# Nanobody edits at the surface of a winged helix-turn-helix regulator

The surface covered by this nanobody is largely helical, combining an acidic stretch with a neighbouring leucine-containing patch. It belongs to a winged helix-turn-helix transcriptional regulator from Sphingomonadales. All structures and binding outcomes described here are predictions from a modelled interface, not measurements.

Target sequence: MKPTDLAELKVNATRMAGRLRLMSHPERLLMLCRMDEGEVSVTELVGLTGLSQSAVSQHLALLRDEGVVSIRGEAQTRFYSLSDPIVRGTIHALCDLCEQHCV

Starting nanobody: QVQLVESGGGLVQAGGSLRLSCAASGSTSGLGRMGWYRQAPGKQREVVATSKGSGYTNYADSVKGRFTISRDNDKNTVDLQMNNLKPEDTADYYCRAMQFLPGGEIRYYWGQGTQVTVSS

Residues are numbered sequentially along each chain, without an antibody numbering scheme. Initially, the nanobody's first two binding loops, CDR1 and CDR2, face target Asp36, Glu37, Asp96 and Glu99, while CDR3 reaches target Leu30 and Leu48. Each step edits the current lead, the best nanobody so far, and is compared with it.

## CDR2 and the CDR3 aromatic site

Step 1 introduces p.Lys52Tyr in CDR2 and is predicted to be harmless. The lysine forms salt bridges with target Asp36 and Glu37, whereas tyrosine only rests against target His92. Binder Arg33 gains a bridge to Asp36, which may offset the loss. The starting design remains the current lead.

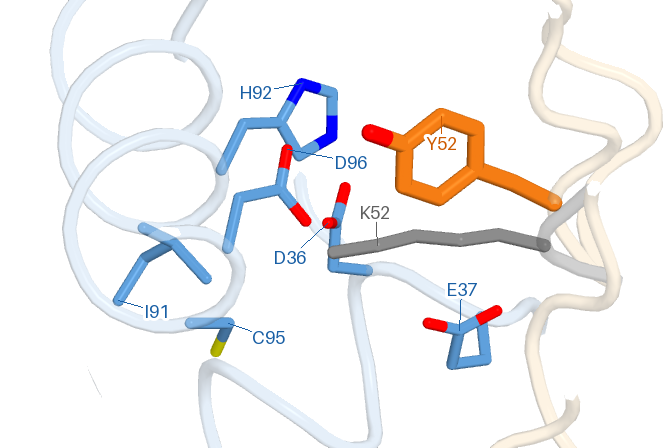
The p.Lys52Tyr site, with the old side chain in gray, the new one in orange and target residues, including Asp36, Glu37 and His92, in blue. Each close-up shows one of several predicted models, with close polar atoms joined by dashes; the discussion ignores those that don't recur across predictions.

With p.Phe100Ile in CDR3, step 2 is expected to reduce affinity. The phenylalanine ring lies against target Leu30, Cys33, Arg34, Glu37 and Leu48, while the variant cannot be placed reliably. Isoleucine is also hydrophobic, but its smaller, branched shape probably fits this patch less well.

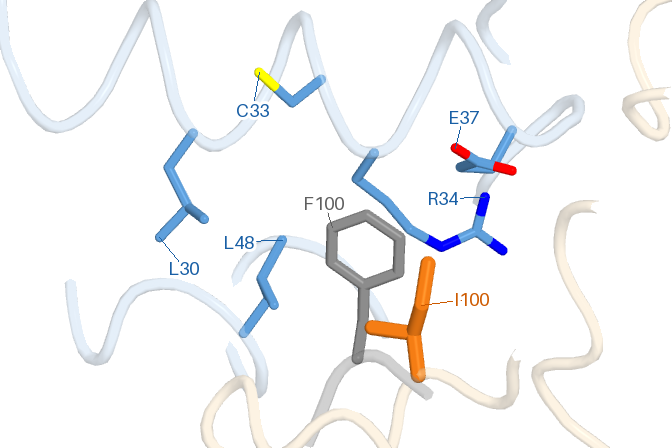
The p.Phe100Ile edit among target Leu30, Cys33, Arg34, Glu37 and Leu48.

Step 3, p.Ser54Ala in CDR2, leaves predicted affinity about the same. Serine hydrogen-bonds to the backbone of target Asp36 and shares a main-chain bond with Glu37; alanine merely grazes target Asp36 and Arg88. Binder Gly53 picks up a bond to Glu37, and Lys52 trades Asp36 for target Asp96, suggesting an adaptable polar network. The edit is not kept.

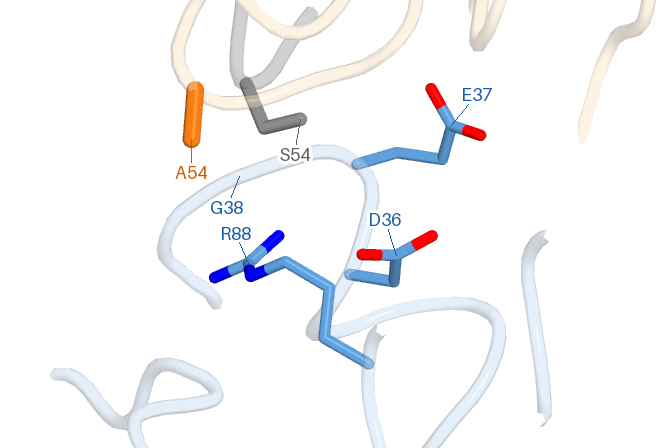
The p.Ser54Ala edit beside target Asp36, Glu37 and Arg88.

In step 4, p.Asn58Tyr/p.Pro102Gly/p.Tyr108Phe, the modelled interface deteriorates. Beforehand, CDR2 Asn58 leans on target Asp96, while in CDR3 Pro102 skims target Gly47 and Leu48 and Tyr108 has no lasting contact. The variant's position is uncertain. Exchanging rigid proline for glycine could loosen the loop, but the three effects cannot be separated.

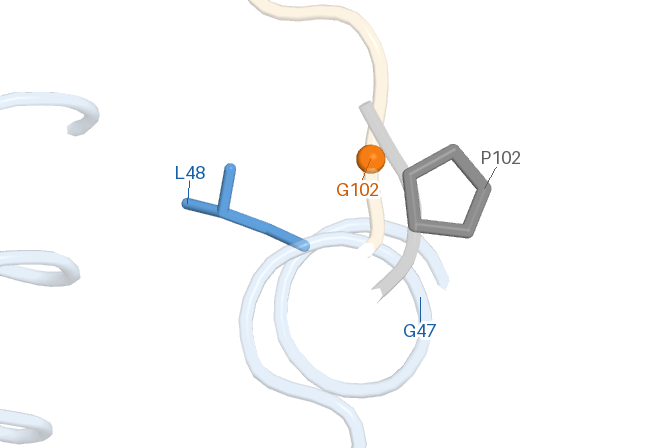
The p.Pro102Gly edit near target Gly47 and Leu48.

The step 5 variant, p.Ser54Lys/p.Phe100Trp/p.Gly104Ala, is expected to be a weaker binder. It enlarges the serine beside target Asp36, the ring on the leucine patch and a CDR3 glycine whose backbone bonds to that of target Leu48. Crowding is plausible, although no dependable arrangement emerges to show where it might occur.

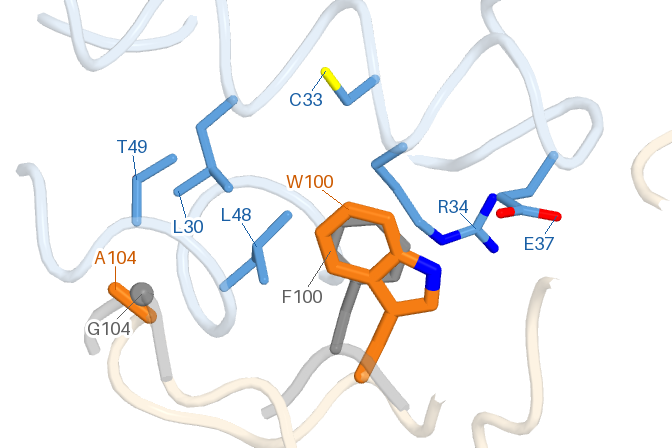
The p.Phe100Trp/p.Gly104Ala edits with target Leu30, Arg34, Leu48 and Thr49.

Step 6 combines p.Gly32Asn/p.Gly103Met/p.Gly104Asp and is predicted to be very harmful. In the current lead, CDR1 Gly32 brushes target Glu37, and the two CDR3 glycines hydrogen-bond to the target backbone at Gly47 and Leu48. The new contacts are unresolved. Glycine permits backbone angles that other residues resist, so one or more replacements may distort a loop.

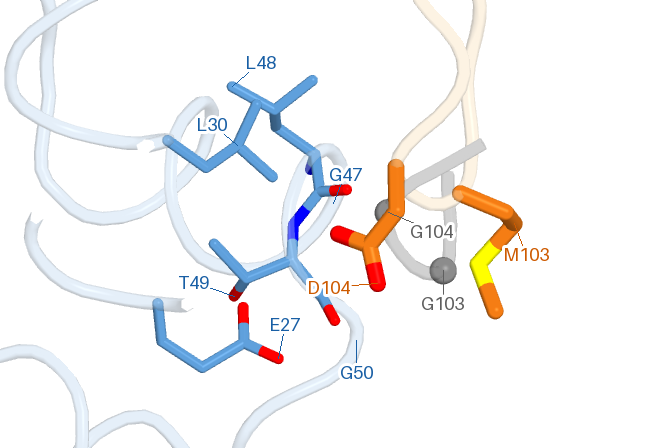
The p.Gly103Met/p.Gly104Asp edits alongside target Gly47, Leu48, Thr49 and Gly50.

## The helix bearing target His92, Asp96 and Glu99

Step 7 makes p.Arg96Ile at the base of CDR3, with no clear change in predicted affinity. A salt bridge to target Glu99 disappears, and isoleucine finds no regular partner. That bridge seems dispensable, perhaps because binder Arg33 also pairs with Glu99. The current lead keeps its arginine.

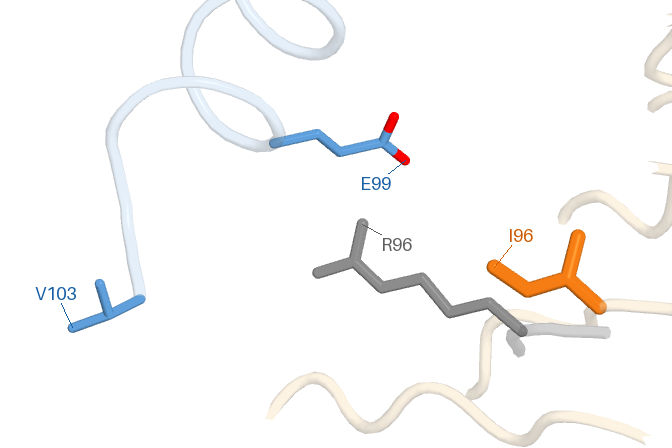
The p.Arg96Ile edit with target Glu99 and Val103.

The CDR2 edit p.Asn58Thr, step 8, is predicted to be neutral. Asparagine rests against target Asp96, whereas threonine makes no persistent contact, so this interaction appears to contribute little. The edit is not carried forward.

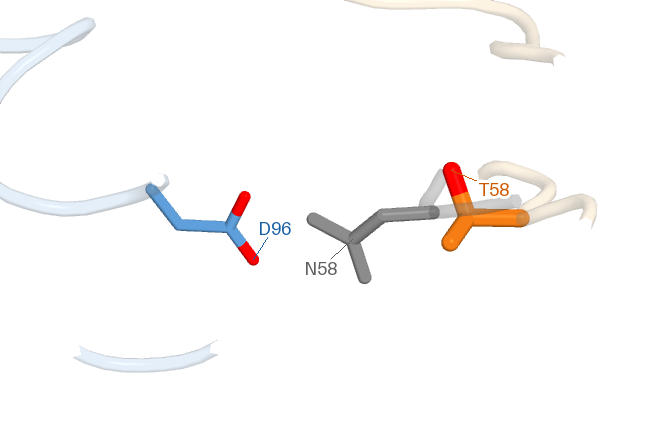
The p.Asn58Thr edit near target Asp96.

Step 9, p.Arg33Asn/p.Tyr56Met/p.Phe100Arg, is expected to reduce affinity sharply. The edits span all three loops, removing the charge that pairs with target Glu37 and Glu99, the hydroxyl that bonds to target Asp96, and the ring on the leucine patch. The variant has no reliable placement. Putting a charge among leucines is probably costly, though it is not tested alone.

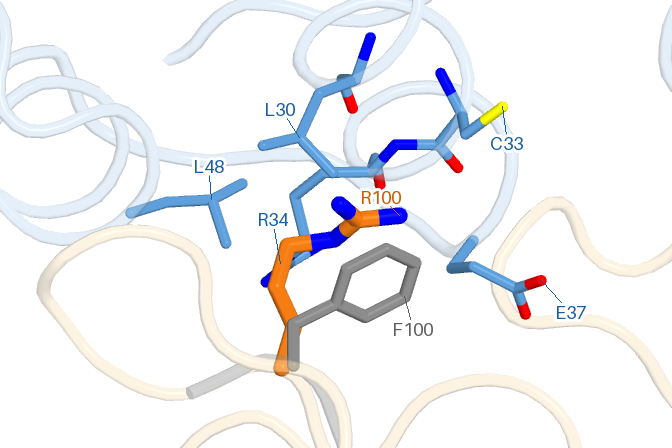
The p.Phe100Arg edit, with the variant overlaid on the earlier design's pose, among target Leu30, Arg34 and Leu48.

With p.Ser54Thr/p.Tyr56Lys/p.Phe100Ile in step 10, the modelled interface deteriorates greatly. The original residues engage target Asp36, His92 and the leucine patch, respectively; where their replacements sit is unclear. The loss exceeds that for p.Phe100Ile alone, suggesting that the CDR2 edits add a cost of their own.

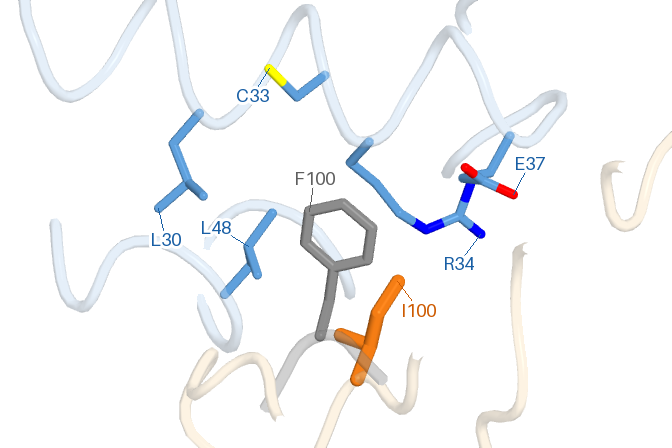
The p.Phe100Ile edit with target Leu30, Cys33 and Leu48.

## The CDR2 turn beside target Asp36 and Glu37

Step 11 introduces p.Lys52Arg, which is expected to enhance affinity. Arginine retains the lysine's salt bridges to target Asp36 and Glu37, adds one to Asp96 and hydrogen-bonds to His92. Its broad guanidinium group probably spans these partners better than a single amine can. Binder Tyr56 also gains a hydrogen bond to target Arg88. This variant becomes the current lead.

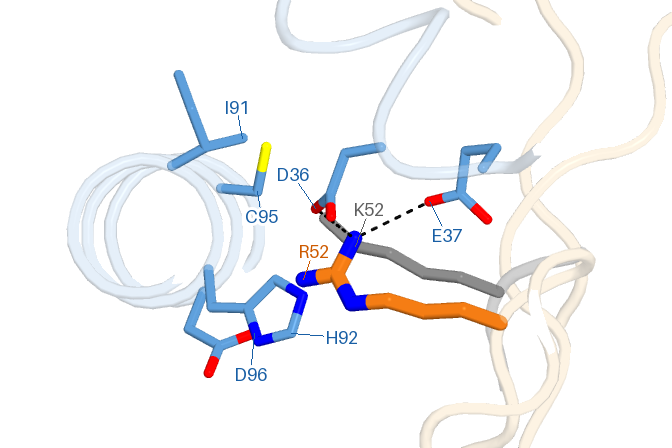
The p.Lys52Arg edit among target Asp36, Glu37, His92 and Asp96.

Step 12, p.Gly53Arg, is predicted to be harmful. The backbone hydrogen bond to target Glu37 survives, and the new side chain lies against that residue, but it brings positive charge close to target Arg34. Binder Arg52 loses its bridge to Glu37, while Ser54 and Tyr56 lose hydrogen bonds to target Asp36 and Arg88. Both repulsion and displacement of the turn may contribute.

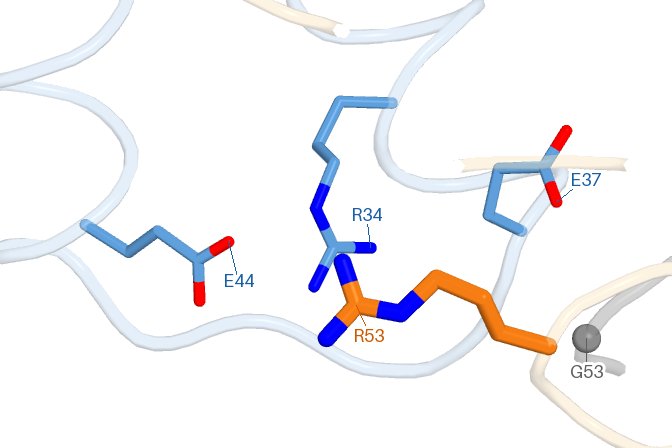
The p.Gly53Arg edit with target Arg34, Glu37 and Glu44.

The step 13 variant, p.Arg52Leu/p.Ser54Lys/p.Gly103Asn, is expected to be a much weaker binder. Leucine cannot reproduce the arginine's salt bridges, and the other edits alter residues that bond to the target backbone around Asp36 and Gly47. Without a trustworthy model of the complex, the loss cannot be assigned to any one of them.

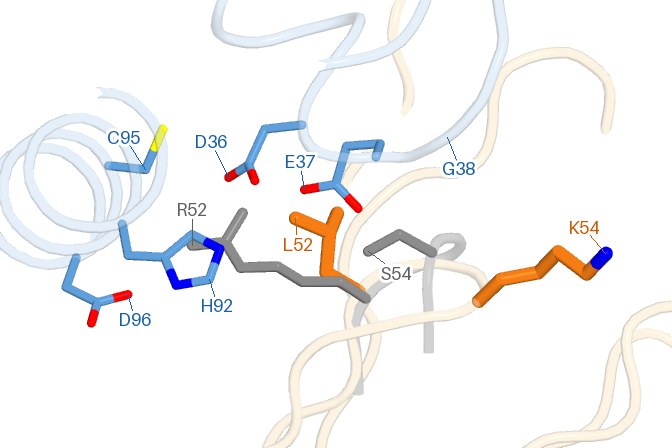
The p.Arg52Leu/p.Ser54Lys edits, superimposed on the earlier design's pose, near target Asp36, Glu37 and His92.

In step 14, p.Arg52Tyr/p.Gly53Ile/p.Met98Leu is expected to reduce affinity. Tyrosine touches target Glu37 and His92 without the former salt bridges, isoleucine adds bulk against Glu37, and CDR3 position 98 stays in marginal contact with it. Binder Ser54 and Tyr56 again lose hydrogen bonds. New bridges from binder Arg33 to target Asp36 and Glu37 apparently fail to compensate.

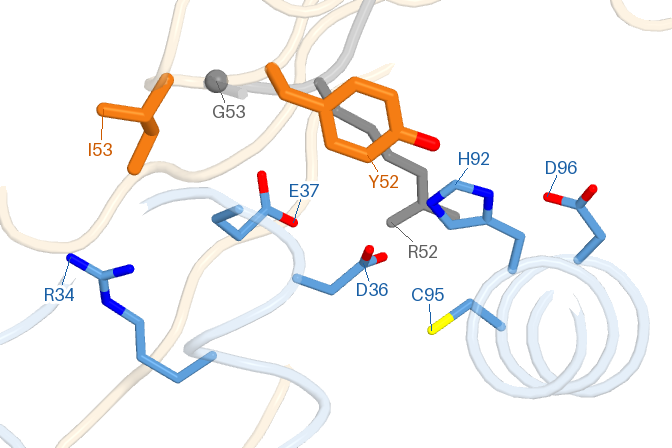
The p.Arg52Tyr/p.Gly53Ile edits beside target Asp36, Glu37 and His92.

Step 15 makes p.Gly53Leu, and the modelled interface deteriorates. Leucine keeps the backbone bond to target Glu37 and presses against that residue, while binder Arg52, Ser54 and Tyr56 lose the same interactions as in step 12. Because leucine is uncharged, bulk in the turn explains the two results better than repulsion alone.

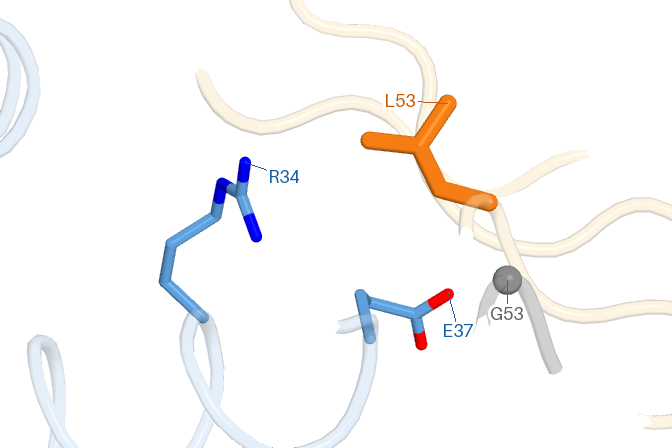
The p.Gly53Leu edit next to target Arg34 and Glu37.

## The CDR3 tip and the CDR2 face

Step 16, p.Gly103Ile in CDR3, is predicted to be helpful. Isoleucine makes the same main-chain hydrogen bonds to target Gly47 and Leu48 as glycine, and binder Arg33 loses a bridge to target Asp96, so the contacts do not explain the gain. A branched residue might restrain the loop in a suitable shape. Ile103 joins Arg52 in the current lead.

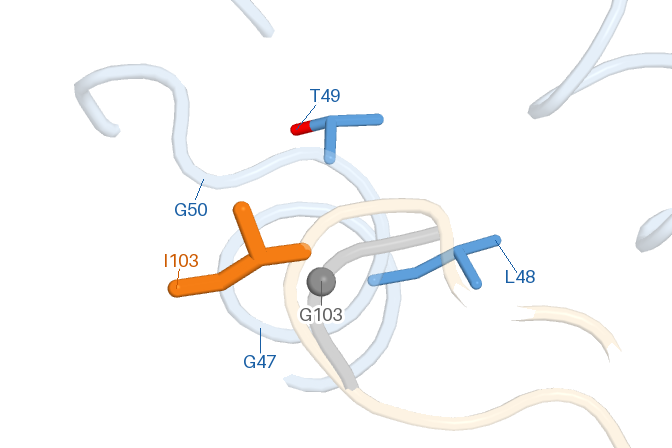
The p.Gly103Ile edit alongside target Gly47, Leu48, Thr49 and Gly50.

Step 17 applies p.Gly53Arg to this background and is expected to give a weaker binder. Arginine adds side-chain contact to the existing backbone bond with target Glu37, but binder Arg52 loses its bridge there and Ser54 its bond to target Asp36. No close approach to target Arg34 appears this time, which supports crowding as the cause.

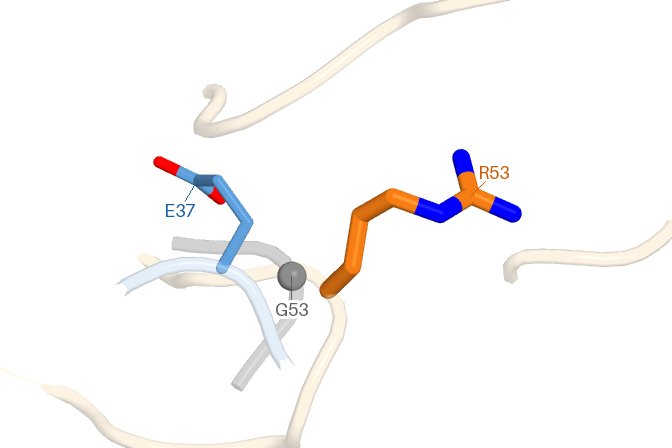
The p.Gly53Arg edit beside target Glu37.

With p.Tyr56Trp/p.Phe100Trp/p.Ile103Val, step 18 is predicted to be strongly harmful. Binder Trp56 stays against target Arg88 and His92 but lacks the tyrosine's hydrogen bond to Arg88, and binder Arg52 loses its bond to His92. In CDR3, Trp100 and Val103 keep their predecessors' partners. These modest changes hardly account for so large an effect, though the bigger rings may fit poorly.

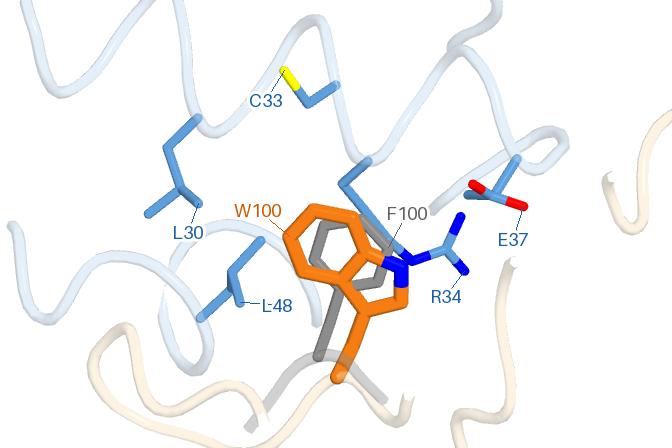
The p.Phe100Trp edit among target Leu30, Cys33, Arg34, Glu37 and Leu48.

Step 19 combines p.Arg52Asn/p.Ser54Asn/p.Tyr108Phe, and the modelled interface improves greatly. Binder Asn52 replaces the arginine's salt bridges with hydrogen bonds to both the side chain and backbone of target Asp36. Asn54 stays against target Glu37 without the serine's hydrogen bonds, and binder position 108 still has no stable contact.

Elsewhere, binder Arg33 regains its bridge to target Asp96, and Thr50 bonds to target Glu99. Framework Tyr37 gives up its hydrogen bond to Glu99 and meets target Val103, while binder Tyr56 leaves target Arg88. A shorter residue at 52 may let the nanobody settle more favorably, but no edit is isolated. All three are carried forward.

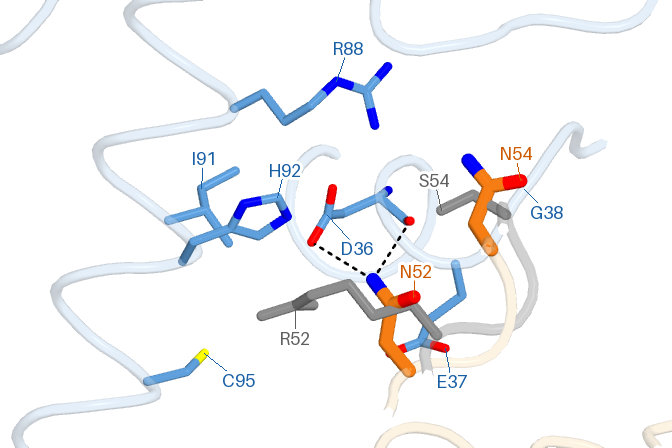
The p.Arg52Asn/p.Ser54Asn edits with target Asp36, Glu37, Arg88 and His92.

## The interface as a whole

The best design overall is the step 19 variant, which differs from the start by p.Lys52Asn/p.Ser54Asn/p.Gly103Ile/p.Tyr108Phe. Its interface is modelled with confidence, and it is expected to be a much stronger binder than the starting nanobody.

Final sequence: QVQLVESGGGLVQAGGSLRLSCAASGSTSGLGRMGWYRQAPGKQREVVATSNGNGYTNYADSVKGRFTISRDNDKNTVDLQMNNLKPEDTADYYCRAMQFLPIGEIRFYWGQGTQVTVSS

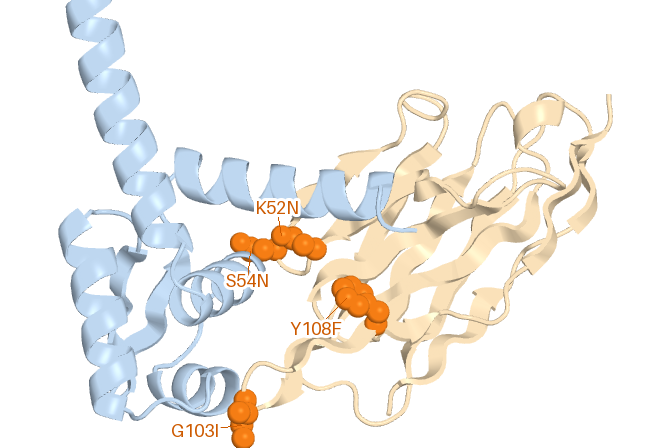
The whole final complex, with the target in pale blue, the binder in pale orange and side chains that differ from the start as orange spheres.

On the target's leucine patch, the predictions favor phenylalanine at binder position 100. Every variant replacing it fares worse, although only isoleucine is tested alone. Nearby, they favor Ile103 and Gly104, whose backbones pair with the target's at Gly47 and Leu48.

On the acidic stretch, they favor a polar network in which individual salt bridges can be exchanged. Binder Arg33 supplies positive charge to target Asp96 and Glu99, and Tyr56 offers a ring to target His92 and a hydroxyl to Asp96. Position 52 does best with a hydrogen-bond donor facing target Asp36: arginine as a single edit, or asparagine together with Asn54 and Phe108. Binder positions 54, 58 and 96 each tolerate the single replacement tried.

The predictions argue against bulky side chains in place of binder Gly53 and, less conclusively, against combinations that replace Tyr56 or Gly104.